The target was a tail fiber assembly protein from Paenibacillus.

Target sequence: MSKIGPKVYYRKTTGEVIYITSQVESPWAVETTKEQDMGFYPQLKGFDPEQVDVLKLEFDKYTEDFTRAKSYWVNPDTGKLEFAYVDTGESKPDYQAPLTEQVSDLKARQDSTEAALLALMDVTKA

Starting binder sequence: RHRFRFSSELERETLLAKLRVRYYRVAEYISAVRREGGSERALRRAEAFLAFLEELIEEAEAAA

A model of the two together, with the target as the first chain:
Amino acid sequence: MSKIGPKVYYRKTTGEVIYITSQVESPWAVETTKEQDMGFYPQLKGFDPEQVDVLKLEFDKYTEDFTRAKSYWVNPDTGKLEFAYVDTGESKPDYQAPLTEQVSDLKARQDSTEAALLALMDVTKA
Amino acid sequence: RHRFRFSSELERETLLAKLRVRYYRVAEYISAVRREGGSERALRRAEAFLAFLEELIEEAEAAA
Repeated sequence: MSKIGPKVYYRKTTGEVIYITSQVESPWAVETTKEQDMGFYPQLKGFDPEQVDVLKLEFDKYTEDFTRAKSYWVNPDTGKLEFAYVDTGESKPDYQAPLTEQVSDLKARQDSTEAALLALMDVTKA
Repeated sequence: RHRFRFSSELERETLLAKLRVRYYRVAEYISAVRREGGSERALRRAEAFLAFLEELIEEAEAAA
């Protein structure tokens, strides 16, 4: 049984997260490479591979952090994933996207990936 | 009875590598839909396709 953690694709210079793959537990799956992912996921298409890095996360390690976090990014100086969970007591609250918009954005990314998978399913039929 | 007849071990290994990557992609999609919510119809179709990929992988391995 293989446990494949999430992969965080981010812009090298800023640490902005572009896309995160979901984790997989399976006896048959083989983890994809950066090249394969950049050719497959719509969110990664159009990026120069030299502009993008990937951070492989340990299976199950950050599940609660992603659930609770308001935002996250990769620190470009350390290469480590960082989270902001709730109001930090800032003197002026920063604008944050409404939860409804955040959910809609995630769903749109899933729908784009679903369309690509359905096309792949039609091609791979034996 | 085997679905595959391979001319070489390289041909078999090439197919297995492709099938396992496709397995990962479908499994990753299912995992994302379950975590974030999505179409139940799409989920059932993806799960059926995953089962089909399992069959193909097992048959290709057995053809060694």

All structures and binding changes here came from computational prediction, and none was measured in the lab.

The first trial changed E to V at position 28, in the binder's first helix, and predicted affinity went up. The glutamate had packed against the target's T21, S22 and Y41, with hydrogen bonds to the latter two. Valine gave up those bonds and kept the packing on T21. A small nonpolar group may have suited this spot better than a charge that was costly to bury. This design became the incumbent.

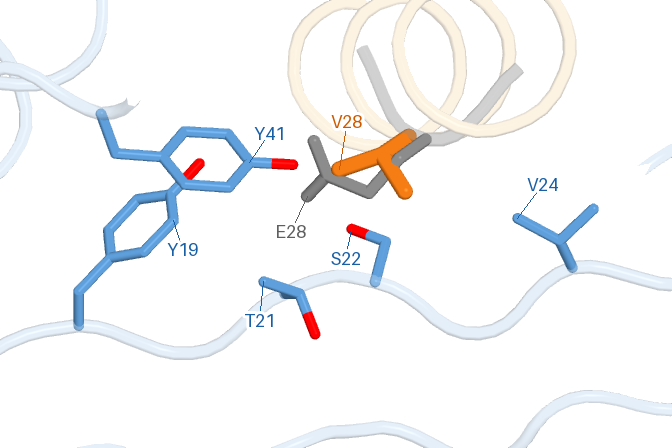
E to V at binder position 28 near target T21, S22 and Y41, with the old side chain gray, the new one orange and target residues blue. The close-ups each come from a single predicted structure, whose polar contacts are dashed; the text counts only contacts that most of the models share.

Trial two changed R to F at position 22, E to R at 36 and R to I at 45, after which predicted affinity was far lower. Binder R22 had rested on the target's L120, while E36 and R45 had only grazed the target. None of the replacements held a steady contact. Those modest losses hardly explained so large a drop, and no single edit could be blamed.

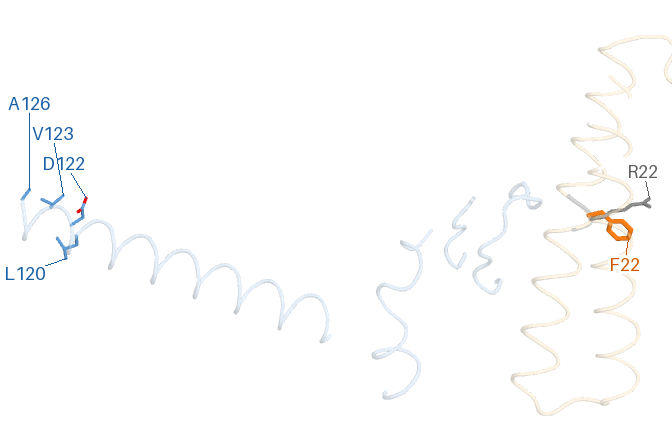
R to F at binder position 22, with target L120 and V123.

Trial three evaluated Y to S at position 24, G to R at 38 and L to V at 53, and the result was a far looser predicted binder, with no reliable pose. The tyrosine had lain against the target's I4, V24 and the loop from A29 to T32, whereas the other two residues had made little or no contact. Losing that broad ring was a plausible cause, though the other edits could have disturbed the binder's fold.

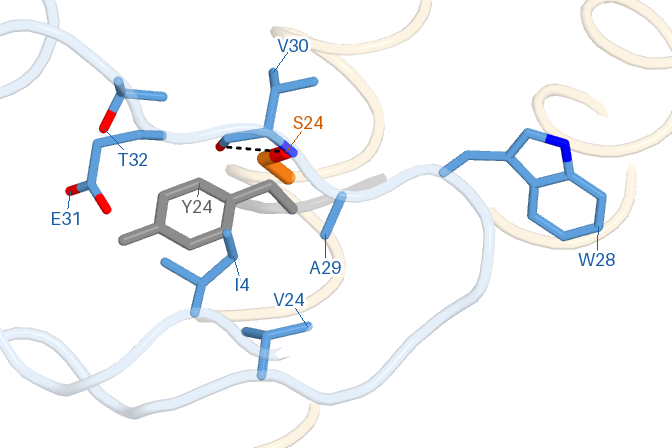
Y to S at binder position 24, with target I4, V24, A29, V30 and T32.

In trial four, R to G at position 35 and E to W at 54 had a strongly unfavorable effect on predicted binding. Binder R35 had hydrogen-bonded to the target's S22, and E54, in the second helix, had packed on the target's W28. No trustworthy pose emerged. Glycine might have loosened the helix, or tryptophan might have crowded its neighbors.

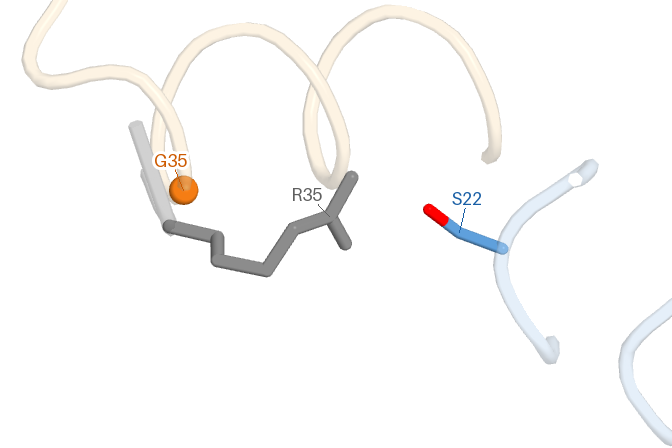
R to G at binder position 35, laid onto the earlier pose beside target S22.

Trial five, R to E at position 22 and R to N at 25, left the predicted interaction about as strong as before. Glutamate lost the contact with target L120, and asparagine only brushed the target where arginine had packed on its T32 and F40. The binder took a different pose, which may have compensated. The incumbent stayed.

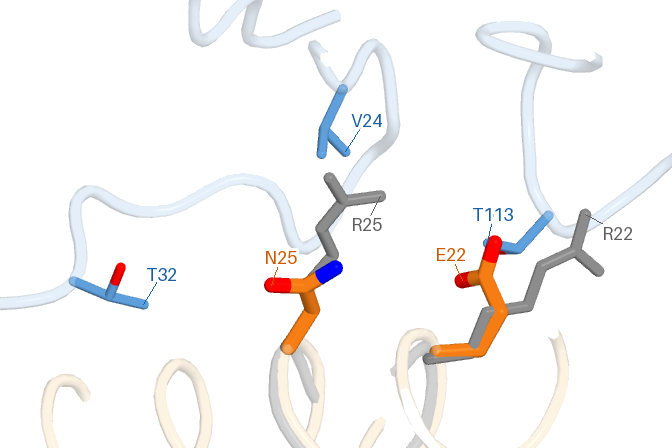
R to N at binder position 25 and R to E at 22, with the old binder laid onto the new pose near target V24, T32 and T113.

Trial six changed R to Y at position 25, A to Q at 32 and I to L at 57, and predicted affinity rose. Tyrosine kept the packing on target T32 and F40, added Y41 and L120, and hydrogen-bonded to D37 and the backbone of Q36 and D37. An aromatic ring with a polar tip seemed well matched to these mixed surroundings. Glutamine reached far enough to bond with target Y19, and leucine sat on target W28 as isoleucine had. Binder R22 also gained a bond to target T124. The three edits shared the credit and were carried forward.

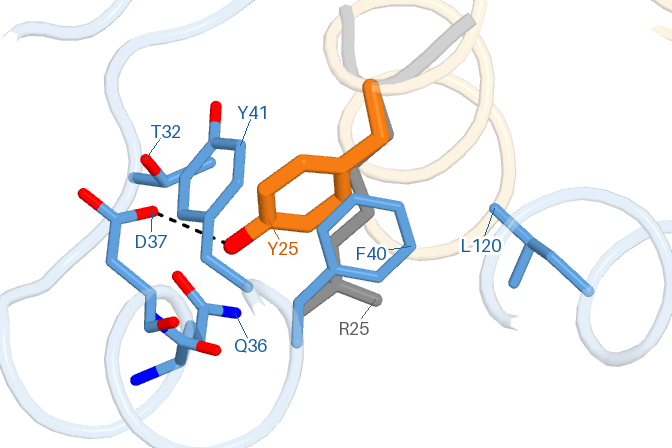
R to Y at binder position 25, with target T32, Q36, D37, F40, Y41 and L120.

After trial seven's edits, E to T at position 36 and L back to I at 57, predicted affinity was about the same. Threonine dropped the faint contacts with target L106 and Q110, and isoleucine still packed on target W28. Binder R22 lost its hold on target L120 and T124 with no evident net cost. Position 57 appeared to accept either isomer.

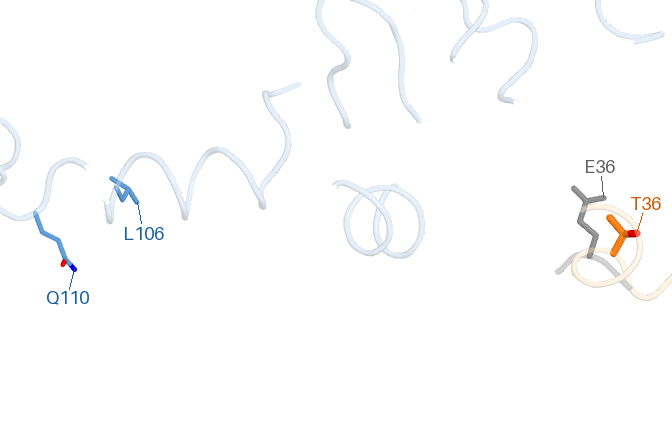
E to T at binder position 36, with target L106 and Q110.

Trial eight tested R to K at position 22 and F to Y at 52, giving a binder predicted to be about as tight as the incumbent. Lysine traded arginine's contacts with target L120 and T124 for a hydrogen bond to the L120 backbone, perhaps an even exchange. Either ring at 52 only skimmed the end of the target's last helix.

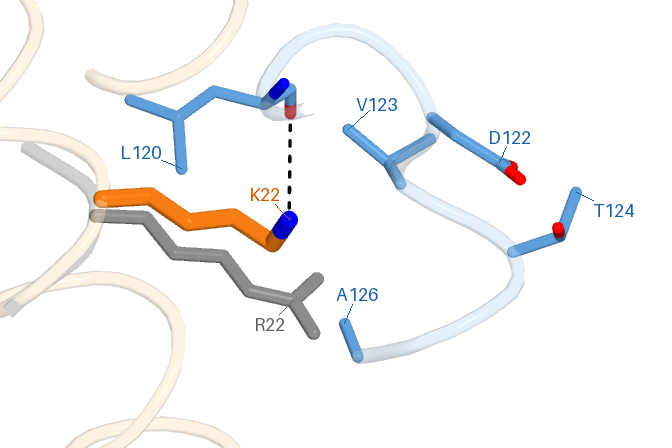
R to K at binder position 22, with target L120, V123 and T124.

In trial nine, Y to F at position 25 had essentially no effect on predicted binding. Removing the hydroxyl removed the hydrogen bonds to target Q36 and D37, but the ring packed on both, as well as on T32, F40 and Y41. This suggested that the packing mattered more than the bonds. Tyrosine was retained.

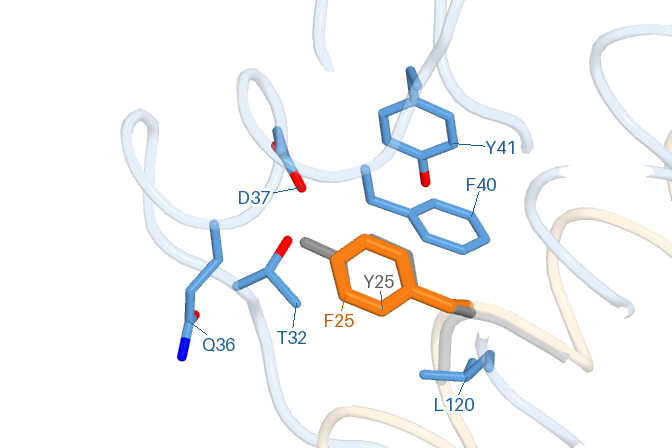
Y to F at binder position 25, with target T32, Q36, D37, F40 and Y41.

Trial ten, Y to P at position 24, greatly weakened the predicted interaction, and the binder found no dependable pose. The tyrosine had covered target I4, V24, A29 and T32. Proline offers little reach and lacks the backbone hydrogen a helix needs, so it probably harmed both the contact and the helix presenting it.

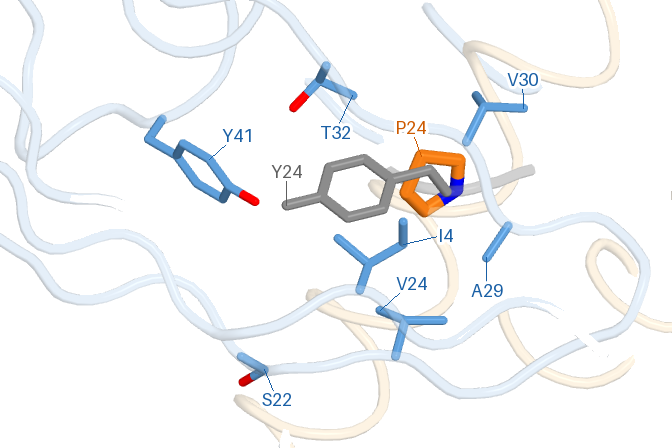
Y to P at binder position 24, with target I4, V24, A29 and T32.

Trial eleven changed Y to L at position 25, V to Q at 28 and R to E at 45, and predicted affinity held steady. Leucine kept only the packing on target T32 and F40. Glutamine bonded to the backbone of target S22 but left V24, and glutamate lost arginine's packing on target L118 and M121. The pose shifted, and binder R20, V21 and Y24 gained contacts with target V30, possibly offsetting the losses.

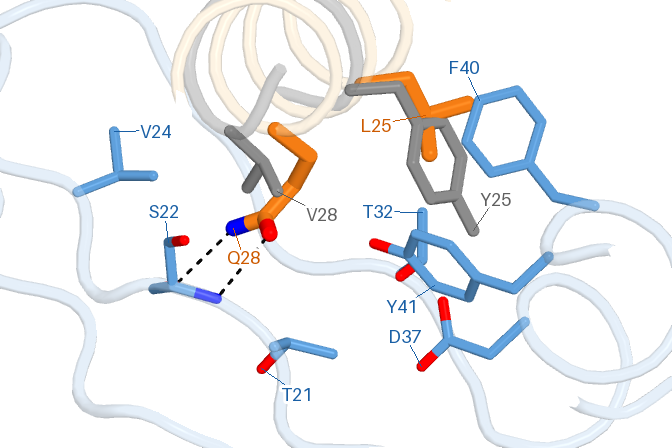
Y to L at binder position 25 and V to Q at 28, with target S22, V24, T32, F40 and Y41.

After trial twelve's edits, S to G at position 31 and E to A at 61, predicted affinity was higher. Neither gained a contact: glycine, like serine, just grazed target S22, and alanine packed on target W28 as glutamate had. Nearby, however, binder V28 picked up target T21 and a backbone hydrogen bond to S22, while binder Y23 bonded to target S26. Smaller side chains may have let the helices seat better, although the two edits were never separated. This became the incumbent.

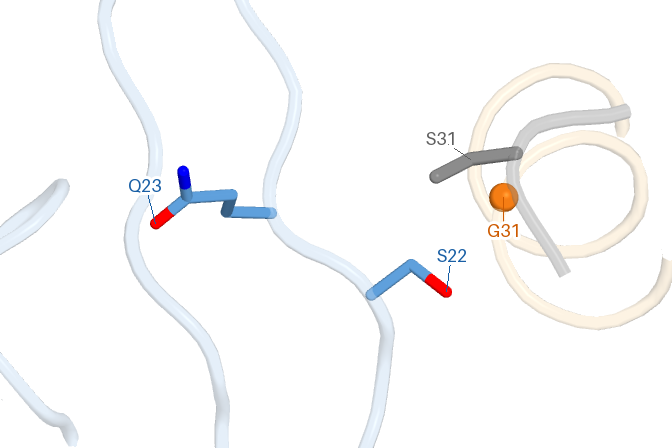
S to G at binder position 31, with target S22 and Q23.

Trial thirteen examined V to L at position 21, and the modelled binder was about as tight as the incumbent. Valine had packed on target T32, while leucine made only glancing contact with target V30, T32 and Q36. The longer side chain apparently found nothing useful to fill.

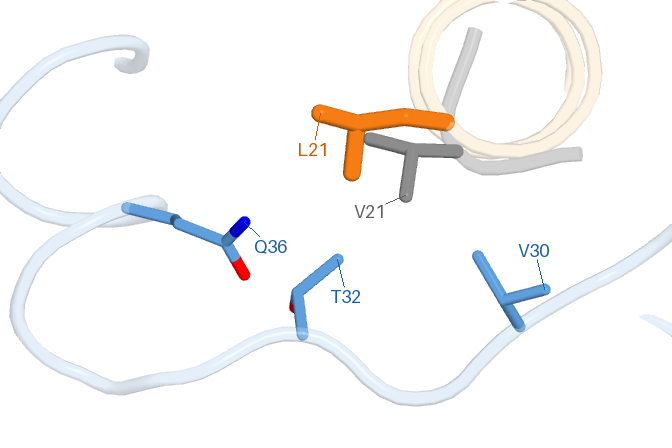
V to L at binder position 21, with target V30, T32 and Q36.

In trial fourteen, R to Y at position 22, Y to V at 24 and Y to L at 29 were together neutral for predicted binding. The pose shifted. The new tyrosine met target T113 instead of L120 and T124, and leucine moved from target T113, E114 and L117 to F40, Y41 and L106. Valine lost target I4 and V24 but packed on A29, V30 and T32. A ring at 24 was thus dispensable in this arrangement, perhaps because valine, unlike serine or proline, offered nonpolar packing without breaking the helix.

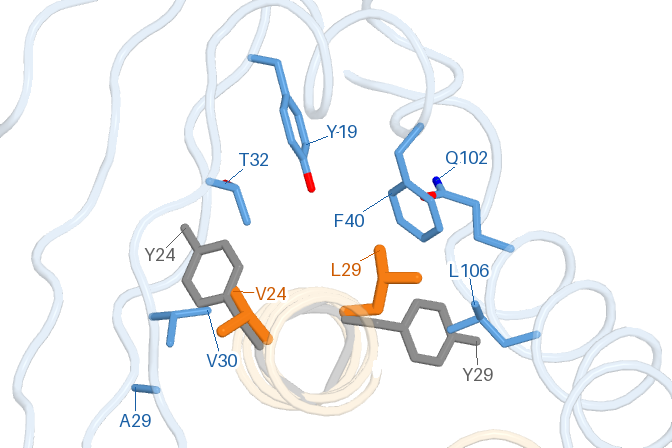
Y to V at binder position 24 and Y to L at 29, with the old binder laid onto the new pose near target A29, V30, T32, F40 and L106.

Trial fifteen, V to Q at position 28 on its own, weakened the predicted interaction. Glutamine bonded to the backbone of target S22 and packed on S22 and Y41, but lost T21. Binder Y23 and Y24 also slipped off target A29, and Y24 off I4. As with the original glutamate, a longer polar side chain seemed to fit less well than valine. In trial eleven, the other edits and the shifted pose may have masked that cost.

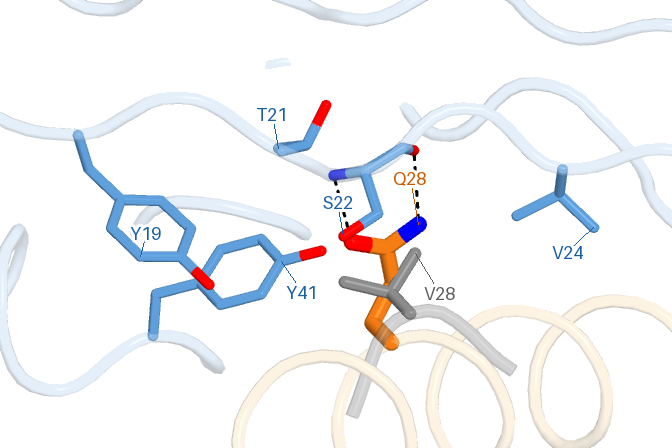
V to Q at binder position 28, with target T21, S22 and Y41.

Under trial sixteen's edit, V to I at position 21, predicted affinity barely moved. Isoleucine packed on target T32 just as valine had, and its extra carbon added no contact, so valine stayed.

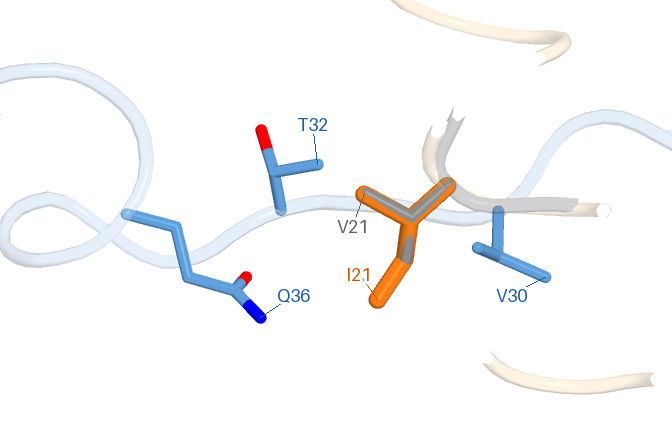
V to I at binder position 21, with target V30, T32 and Q36.

Trial seventeen changed R to K at position 22 and E to P at 54, after which predicted affinity was lower. The pose shifted, and lysine only brushed target S26, where arginine had held L120 and T124. Proline lost a faint contact with target W28, and binder A61 came off W28 too. Since lysine had been tolerated in trial eight, a proline distorting the second helix was the likelier cause.

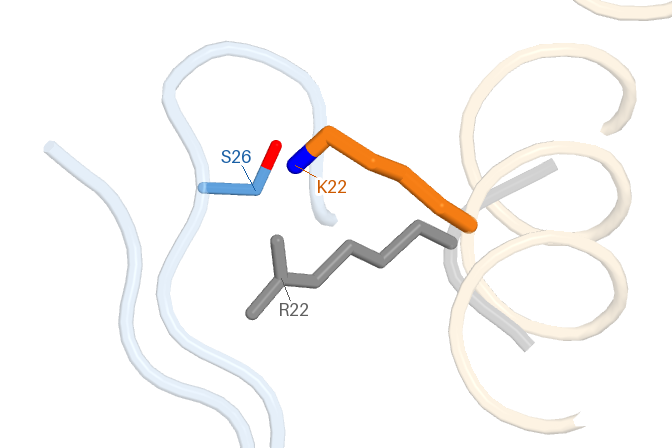
R to K at binder position 22, with the old binder laid onto the new pose near target S26.

The best design overall was the one from trial twelve, with a confidently modelled interface and far better predicted binding than the start. It carried Y25, V28, G31, Q32, L57 and A61.

Final binder sequence: RHRFRFSSELERETLLAKLRVRYYYVAVYIGQVRREGGSERALRRAEAFLAFLEELLEEAAAAA

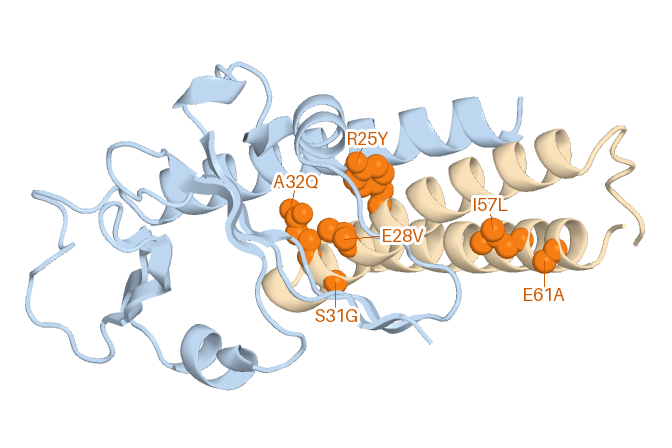
The whole final complex, with the target pale blue, the binder pale orange and the side chains that differ from the start as orange spheres.

So what did this target want? The predictions favored a first helix carrying nonpolar side chains at binder positions 24, 25 and 28. At 24 that meant tyrosine against target I4, V24, A29 and T32, with valine tolerated in a shifted pose. At 25 the best designs had an aromatic ring against target T32, F40 and Y41, its hydroxyl optional. At 28, compact valine beside target T21 and S22 did better than glutamate or glutamine.

Around that core, binder R20, Y23, L57, E58 and A61 gathered on the target's W28, while binder V26, Y29, R45 and F49 lay along the target's last helix. Binder Q32 and R35 supplied hydrogen bonds to target Y19 and S22, and binder E36 and R45 formed salt bridges with target R109 and E114, though none was tested alone. Small residues at 31 and 61 were favored as a pair, and position 21 accepted valine, leucine or isoleucine.

The predictions argued against proline within the helices and longer polar side chains at 28. With less certainty, because the edits came in groups, they also disfavored serine at 24, glycine at 35 alongside tryptophan at 54, and the combination of F22, R36 and I45.